Biochemist: The target is YigI, a bacterial medium/long-chain acyl-CoA thioesterase, and the site lies mainly on its strands and an adjoining loop. The binder is a nanobody, numbered sequentially along its chain.

Target sequence: MGDFDIREQIQASLDASPFAVFCGFRAEEADKAAGRLVLRMPMRPDMERLADSGQMHGGPIACLIDTAGCYAATLVLGHGVPTINFRTDYLRPVIDSGLTAVAVVRRAGRTVTVADVDVFDDRERLVATGRATFGSRAG

Starting nanobody: EVQLVESGGGLVQPGRSLTLSCAASGFSLRYYLMGWYRQAPGKQRELVAAIYAGSTDYADSVKGRFTISRDNAKNSIYLQMNSLRPEDTALYYCAAGPSADSEYQYWGQGTQVTVSS

In silico complex, binder last:
């Protein structure tokens, strides 16, 4: 059972979620030992903040952070978990670009799991960051 | 399996230049925190330069003289060392961490740089 199997399992879970399919989420890398997941989201017309601006709305960005953190926690814990809360800091406008989220689990405790997420545009600029807290129990 | 392999070290005279390379295998280094560290005899290991996505950082002692770069196609990072001084003599290590706020998880074996007349 190699890294391809775990990444493909995460992708299969994303593909089973209509909302994740709507966002176009792609699991690019999964590393259980590092507690690290890389998740890609393309730019789509329905994600524009203003018509014809090319600027991505903050909602999809927040969703990407929540999803990447959640699946990084799932990767480490071996089961899905509910989100308790997360914080998104929007650092730079996203213009005419898809996004890449790098999620890393900071602590997987008995009760709560915490993950940090950095979000980059296609020019590798940090456009957002977040911290998310999940319940550790299957739920 | 993850490996980091440094190369390019050697003996050079003060004021000269040297380029270190670090080739990564077993992972894509593009969104890893990648760093160069050095350790001189009798001293603690210290950060020299780091690269994380599009951002770089340098120790004050090397700013303006050293440049870290990344080639995603070759899955490698480099350290261009200009205007070398005897105090730059050290074993130079390549390191990788899963993100900027994480401890470095993977380390190379190091390449020796000796700056001497």
């Amino acid at each position: 059972m190699g890294d391809f199997d775990i990444r493909e399992q995460i992708q299969a879970s994303l593909d089973a979620s209509p909302f994740a399919v709507f966002c176009g989420f792609r699991a690019e890398e999964a590393d259980k030992a590092a507690g690290r997941l890389v998740l890609r989201m393309p730019m789509r017309p329905d994600m524009e903040r203003l018509a014809d601006s090319g600027q991505m709305h903050g909602g999809p960005i927040a969703c990407l952070i929540d999803t990447a953190g959640c699946y990084a926690a799932t990767l480490v814990l071996g089961h899905g978990v509910p989100t308790i809360n997360f914080r998104t800091d929007y650092l730079r406008p996203v213009i005419d670009s898809g996004l890449t989220a790098v999620a890393v689990v900071r602590r997987a405790g008995r009760t709560v799991t915490v993950a940090d997420v950095d979000v980059f545009d296609d020019r590798e600029r940090l456009v957002a960051t977040g911290r998310a807290t999940f319940g550790s129990r299957a739920g | 399996e993850v490996q980091l392999v440094e190369s390019g070290g050697g003996l050079v005279q003060p004021g000269r230049s040297l380029t270190l390379s670090c080739a990564a295998s077993g992972f894509s280094l593009r969104y890893y925190l990648m760093g160069w560290y050095r350790q001189a005899p009798g001293k603690q290991r210290e950060l020299v330069a780091a690269i994380y996505a599009g951002s770089t950082d340098y120790a004050d002692s090397v700013k303006g003289r050293f440049t870290i770069s990344r080639d995603n196609a070759k899955n490698s990072i480099y350290l261009q060392m200009n205007s070398l001084r005897p105090e730059d003599t050290a074993l130079y290590y390549c390191a990788a961490g899963p993100s900027a706020d994480s401890e470095y998880q993977y380390w190379g074996q190091g390449t020796q740089v000796t700056v001497s007349s």

How do they meet?

Structural biologist: The structures and binding effects are all computed, so they could be mistaken. CDR1 lies against target R36, V102 and F120, CDR2 meets target D118, F120 and E124, and CDR3 reaches target R36 and R106.

Biochemist: Should the Y31F+D101G variant bind worse than the starting nanobody?

Structural biologist: No, it is predicted to bind better, and becomes the parent sequence. In CDR1, F31 keeps the tyrosine's contacts, so the hydroxyl looks dispensable. In CDR3, G101 removes a negative charge near target D116, and binder A100 gains a backbone hydrogen bond to target R106. Reduced repulsion is a plausible cause, though neither replacement is tested alone.

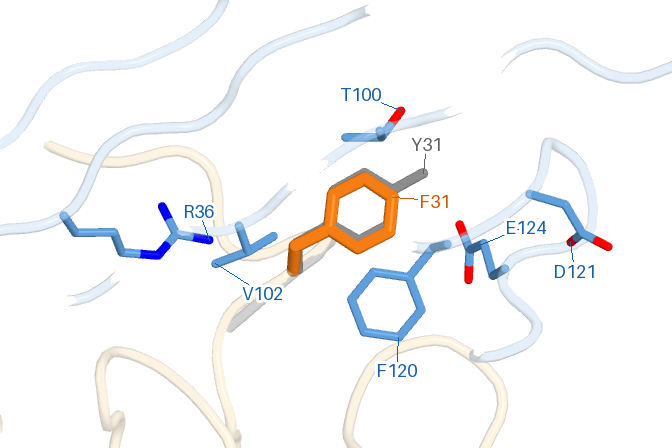
Y31F near target V102 and F120, with the old side chain gray, the new one orange and target residues blue. These views use one predicted model apiece and draw its polar contacts as dashes; only those that persist from model to model count as bonds in the text.

Biochemist: Summarise the binding consequence of S102I+Y106H.

Structural biologist: Reduced binding is predicted. In CDR3, I102 trades a hydrogen bond to target R106 for packing, while H106 loses the tyrosine's faint contacts. Binder S99 and A100 also lose their bonds to target R106, suggesting that packing cannot replace this polar network.

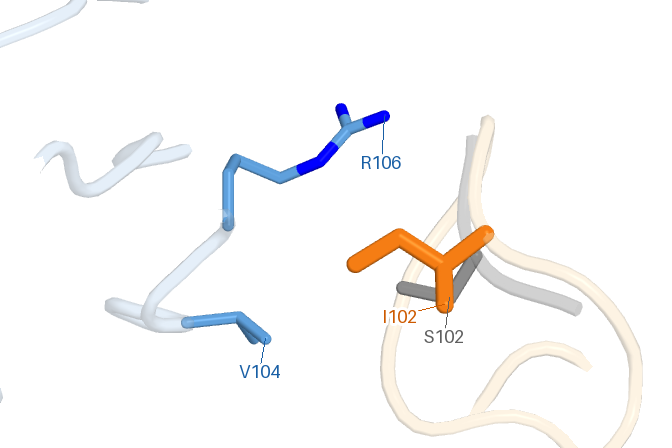
S102I beside target V104 and R106.

Biochemist: Is A53H+S99V a tighter or looser binder than the parent sequence?

Structural biologist: Far looser, in the prediction. A53 in CDR2 normally rests against target F120, and binder S99 hydrogen-bonds to target R106. The variant cannot be placed reliably, so its contacts offer no explanation.

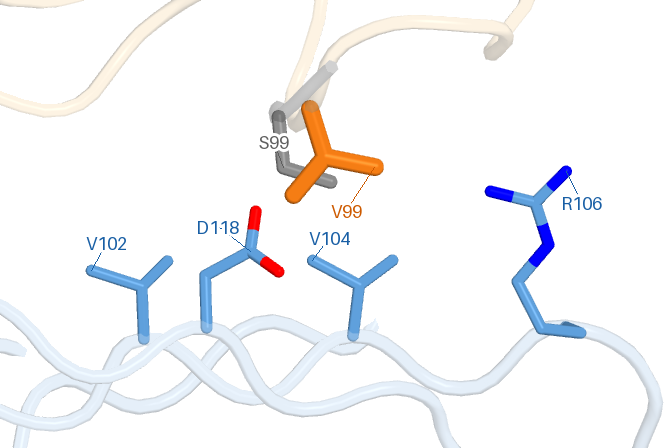
S99V with target V102, V104, R106 and D118.

Biochemist: Does Y32A+G101Y sacrifice binding strength?

Structural biologist: Yes, predicted strength falls. Alanine at CDR1 position 32 loses the hydrogen bond to target D31 and most contact with target R36. Binder Y101 bonds to target D118 and R106, but binder S99, A100 and S102 all lose their bonds to that arginine. The losses apparently outweigh the gains.

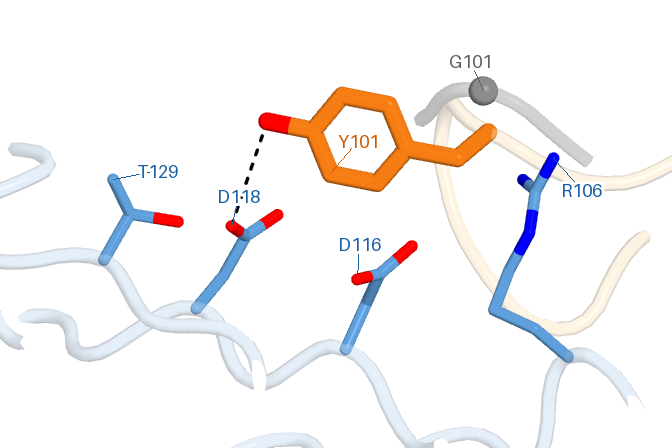
G101Y near target R106, D116 and D118.

Biochemist: Should we expect A53G to bind worse than the parent sequence?

Structural biologist: No, better binding is expected, and this variant becomes the parent sequence. Glycine only grazes target F120, where alanine packed, so local contacts don't explain the gain. Its backbone freedom may let CDR2 settle more comfortably.

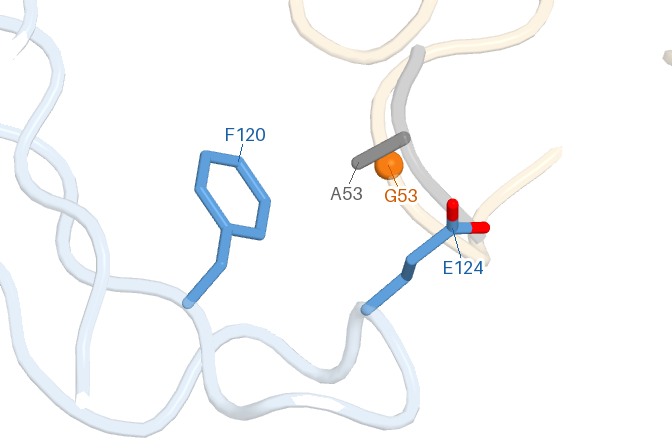
A53G beside target F120 and E124.

Biochemist: What does A100R mean for binding?

Structural biologist: Predicted binding is essentially unaltered, so the parent sequence stays. The backbone bond to target R106 persists, and the longer side chain adds no steady contact.

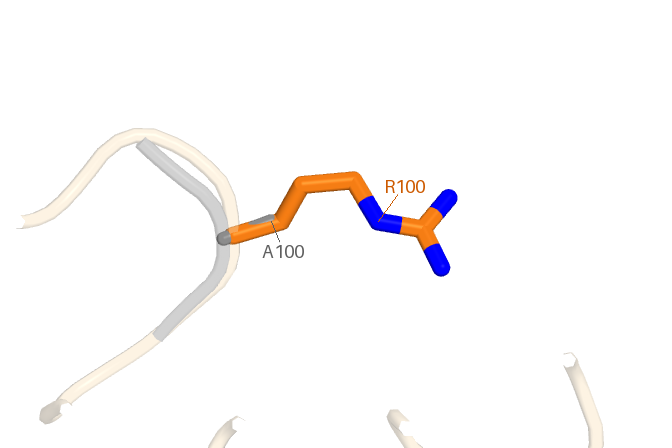
A100R in the binder, with no target residue close enough to draw.

Biochemist: Is P98E tighter or looser?

Structural biologist: It is modelled as much looser. Proline in CDR3 nestles against target A34 and R36, with a backbone bond to the latter. Glutamate merely brushes them, and binder A100 loses its bond to target R106. Proline's rigidity probably holds this loop in shape.

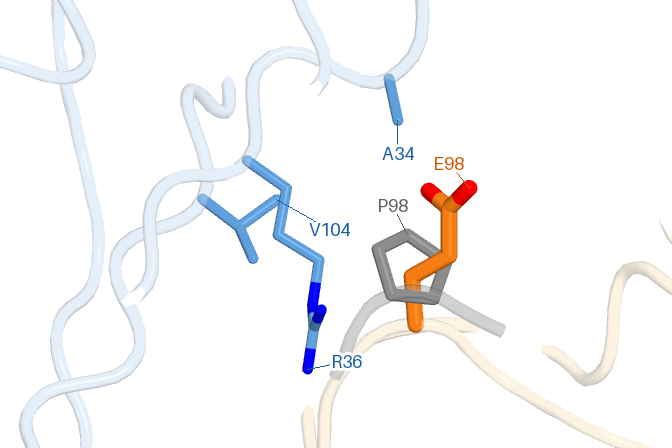
P98E near target A34, R36 and V104.

Biochemist: Does F31W+A100R cost binding strength?

Structural biologist: No, computed strength improves, and both replacements carry forward. W31 covers the same target T100, V102, F120 and E124 with a larger ring system, while binder R100 now forms a salt bridge with target D118. Since A100R alone changes little, tryptophan seems to matter, by itself or together with arginine.

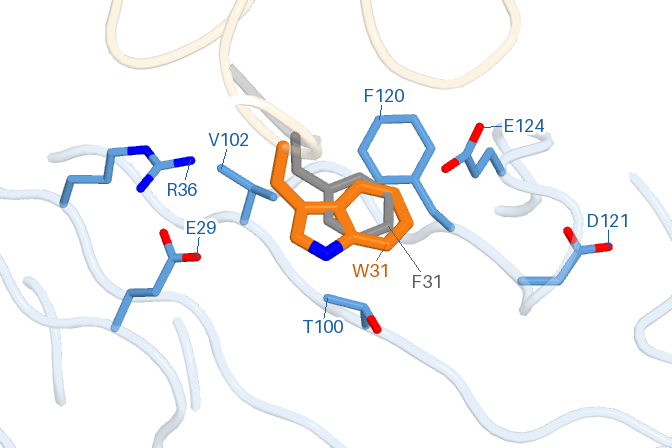
F31W against target T100, V102, F120 and E124.

Biochemist: Would Y52R bind worse than this parent sequence?

Structural biologist: Yes, far worse by prediction. This CDR2 tyrosine lies against target F120 and D118 and hydrogen-bonds to the latter. Arginine could in principle pair with that aspartate, but no trustworthy arrangement emerges. Losing the ring's fit is one possible reason.

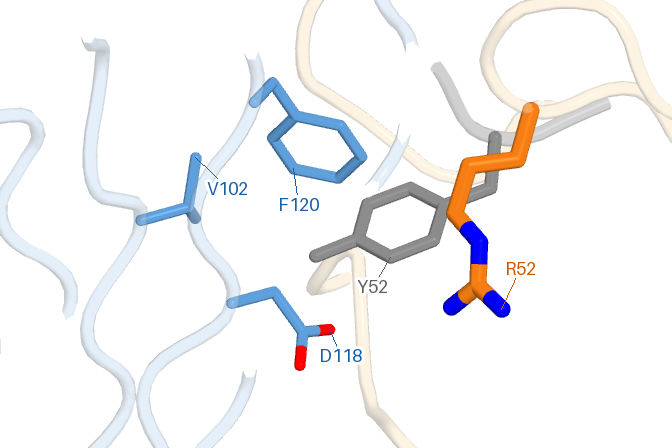
Y52R with target V102, D118 and F120.

Biochemist: Sum up the effect of G54D+G97A.

Structural biologist: Enhanced binding is predicted, making this the parent sequence. D54 in CDR2 keeps the backbone-to-backbone bond with target E124 and adds packing against target E124 and R125. CDR3 position 97 makes no lasting contact either way, but alanine could influence loop shape, so the credit is unresolved.

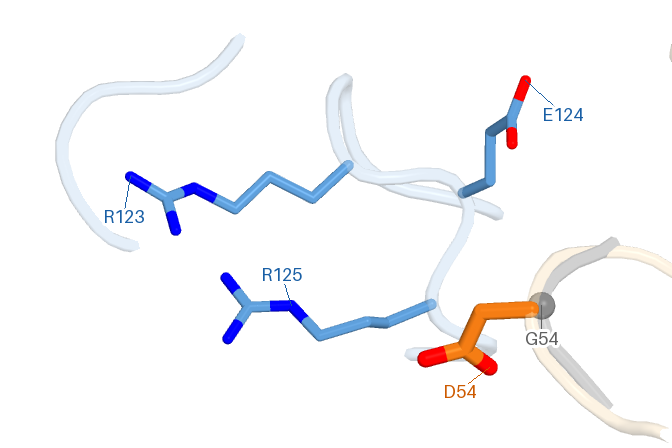
G54D beside target R123, E124 and R125.

Biochemist: Does Y32E make a tighter or looser binder?

Structural biologist: Looser, as modelled. Glutamate replaces tyrosine's hydrogen bond, now made to target R36, with a salt bridge. However, binder P98 stops packing against that arginine, and binder Q105 loses a bond to target D31. The charge pair apparently fails to compensate.

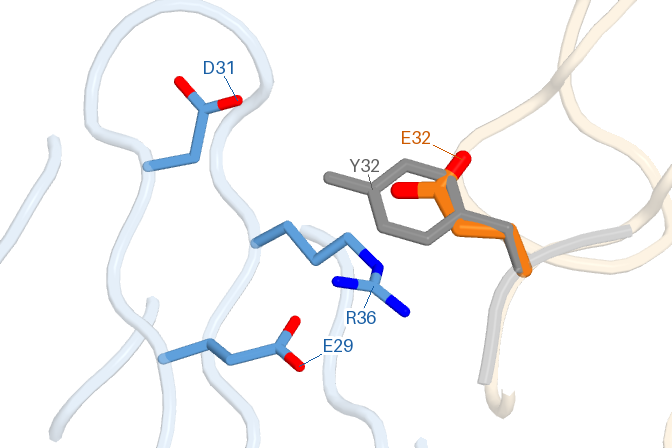
Y32E near target E29, D31 and R36.

Biochemist: Is strength sacrificed with W31F+Y32N?

Structural biologist: Yes, expected strength drops. F31 keeps tryptophan's partners with a smaller surface, N32 scarcely reaches target R36, and binder Q105 again loses its bond. Shrinking either CDR1 residue could contribute.

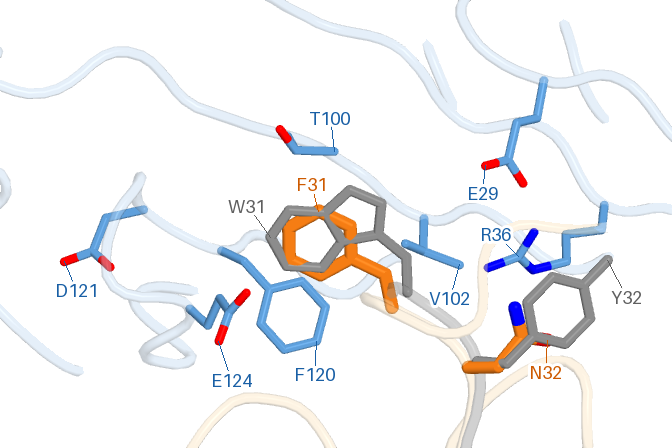
W31F+Y32N near target R36, V102 and F120.

Biochemist: Should D54A+R100D bind worse than the parent sequence?

Structural biologist: Yes, the prediction is worse. A54 retains aspartate's contacts. D100 keeps the backbone bond but loses arginine's salt bridge to target D118 and hydrogen bond to target T129. That makes binder position 100 the likelier cause, though contacts with target R36 and D31 also go.

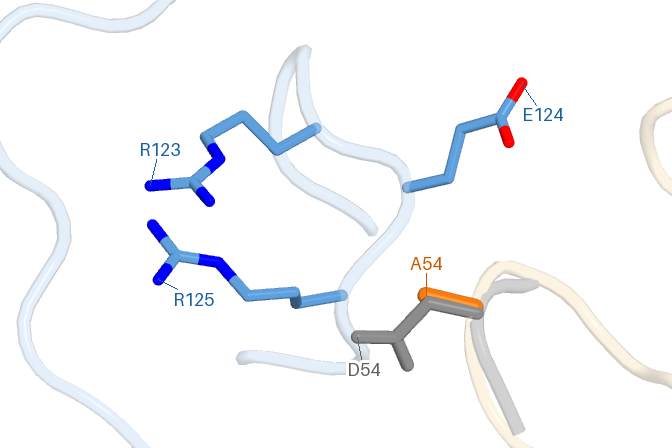
D54A beside target R123, E124 and R125.

Biochemist: What is the binding consequence of Y32N+R100L?

Structural biologist: Predicted binding is greatly reduced. N32 again hardly meets target R36, and leucine cannot make arginine's polar contacts with target D118 and T129. The fall exceeds that of W31F+Y32N, suggesting that R100L costs more than W31F alongside Y32N.

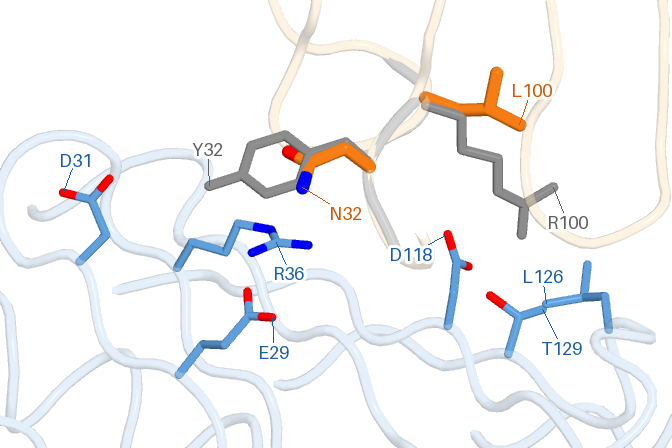
Y32N+R100L with target R36, D118 and T129.

Biochemist: Relative to the parent sequence, is S28N+S99V tighter or looser?

Structural biologist: It is computed to be far looser. CDR1 position 28 only skims target E29 either way. V99 gains packing against target V102 and V104 but loses serine's bond to target R106, and binder R100 loses its salt bridge. Both variants containing S99V fare very poorly, which implicates it without isolating it.

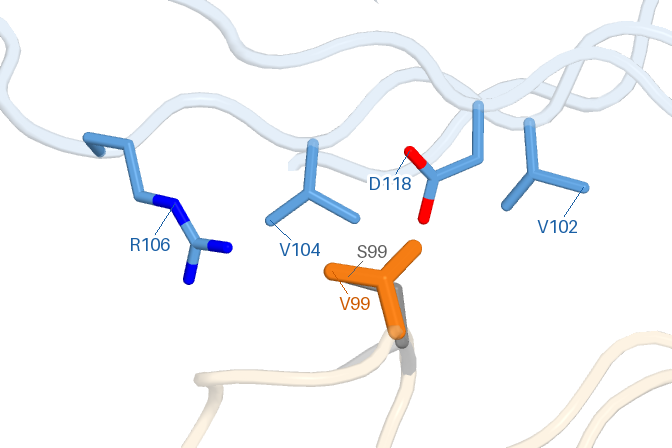
S99V near target V102, V104 and R106.

Biochemist: Does D54R give up binding strength?

Structural biologist: No, predicted strength is about preserved, and the parent sequence stays. Arginine keeps the backbone bond and packing despite its like charge near target R125, so charge seems to matter little here.

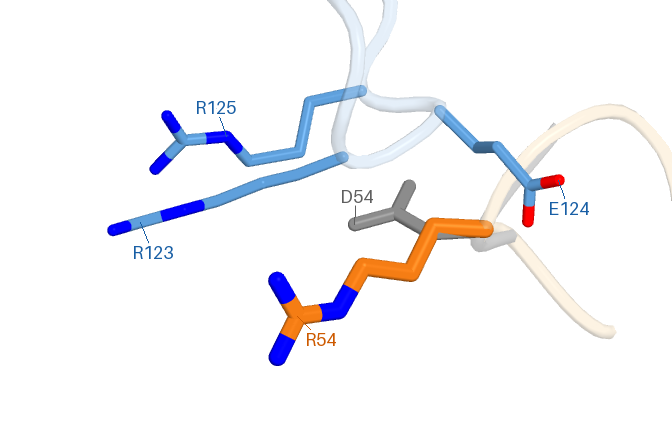
D54R beside target R123, E124 and R125.

Biochemist: Which design ranks best overall?

Structural biologist: The one carrying Y31W+A53G+G54D+G97A+A100R+D101G. It is predicted to bind far better than the start, with a confidently modelled interface.

Its sequence: EVQLVESGGGLVQPGRSLTLSCAASGFSLRWYLMGWYRQAPGKQRELVAAIYGDSTDYADSVKGRFTISRDNAKNSIYLQMNSLRPEDTALYYCAAAPSRGSEYQYWGQGTQVTVSS

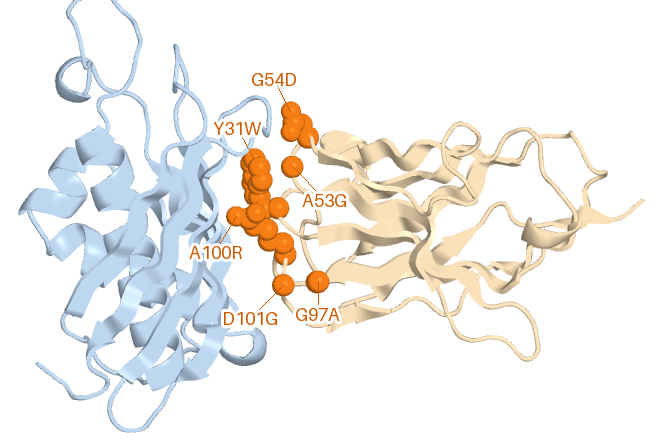
The final complex, with the target pale blue, the binder pale orange and side chains that differ from the start as orange spheres.

Biochemist: What does this target want from a binder?

Structural biologist: The predictions favor aromatic binder residues: W31 over target V102 and F120, Y32 against target R36, and Y52 at target D118 and F120. In CDR3, they favor proline at 98, serines at 99 and 102 to hydrogen-bond with target R106, and, alongside W31, arginine at 100 to pair with target D118.

Target E124 is held by binder R30, R70 and N72, which are never varied, and by the backbone of binder position 54, which tolerates either charge. Glycine is preferred at neighboring position 53.

The predictions argue against trading those serines for hydrophobic residues, removing the aromatic rings, or putting glutamate at binder position 32 or 98. Acidic residues at binder positions 100 and 101 also look unfavorable near the target's aspartates, though that advice, like the advice on serines, rests on paired replacements.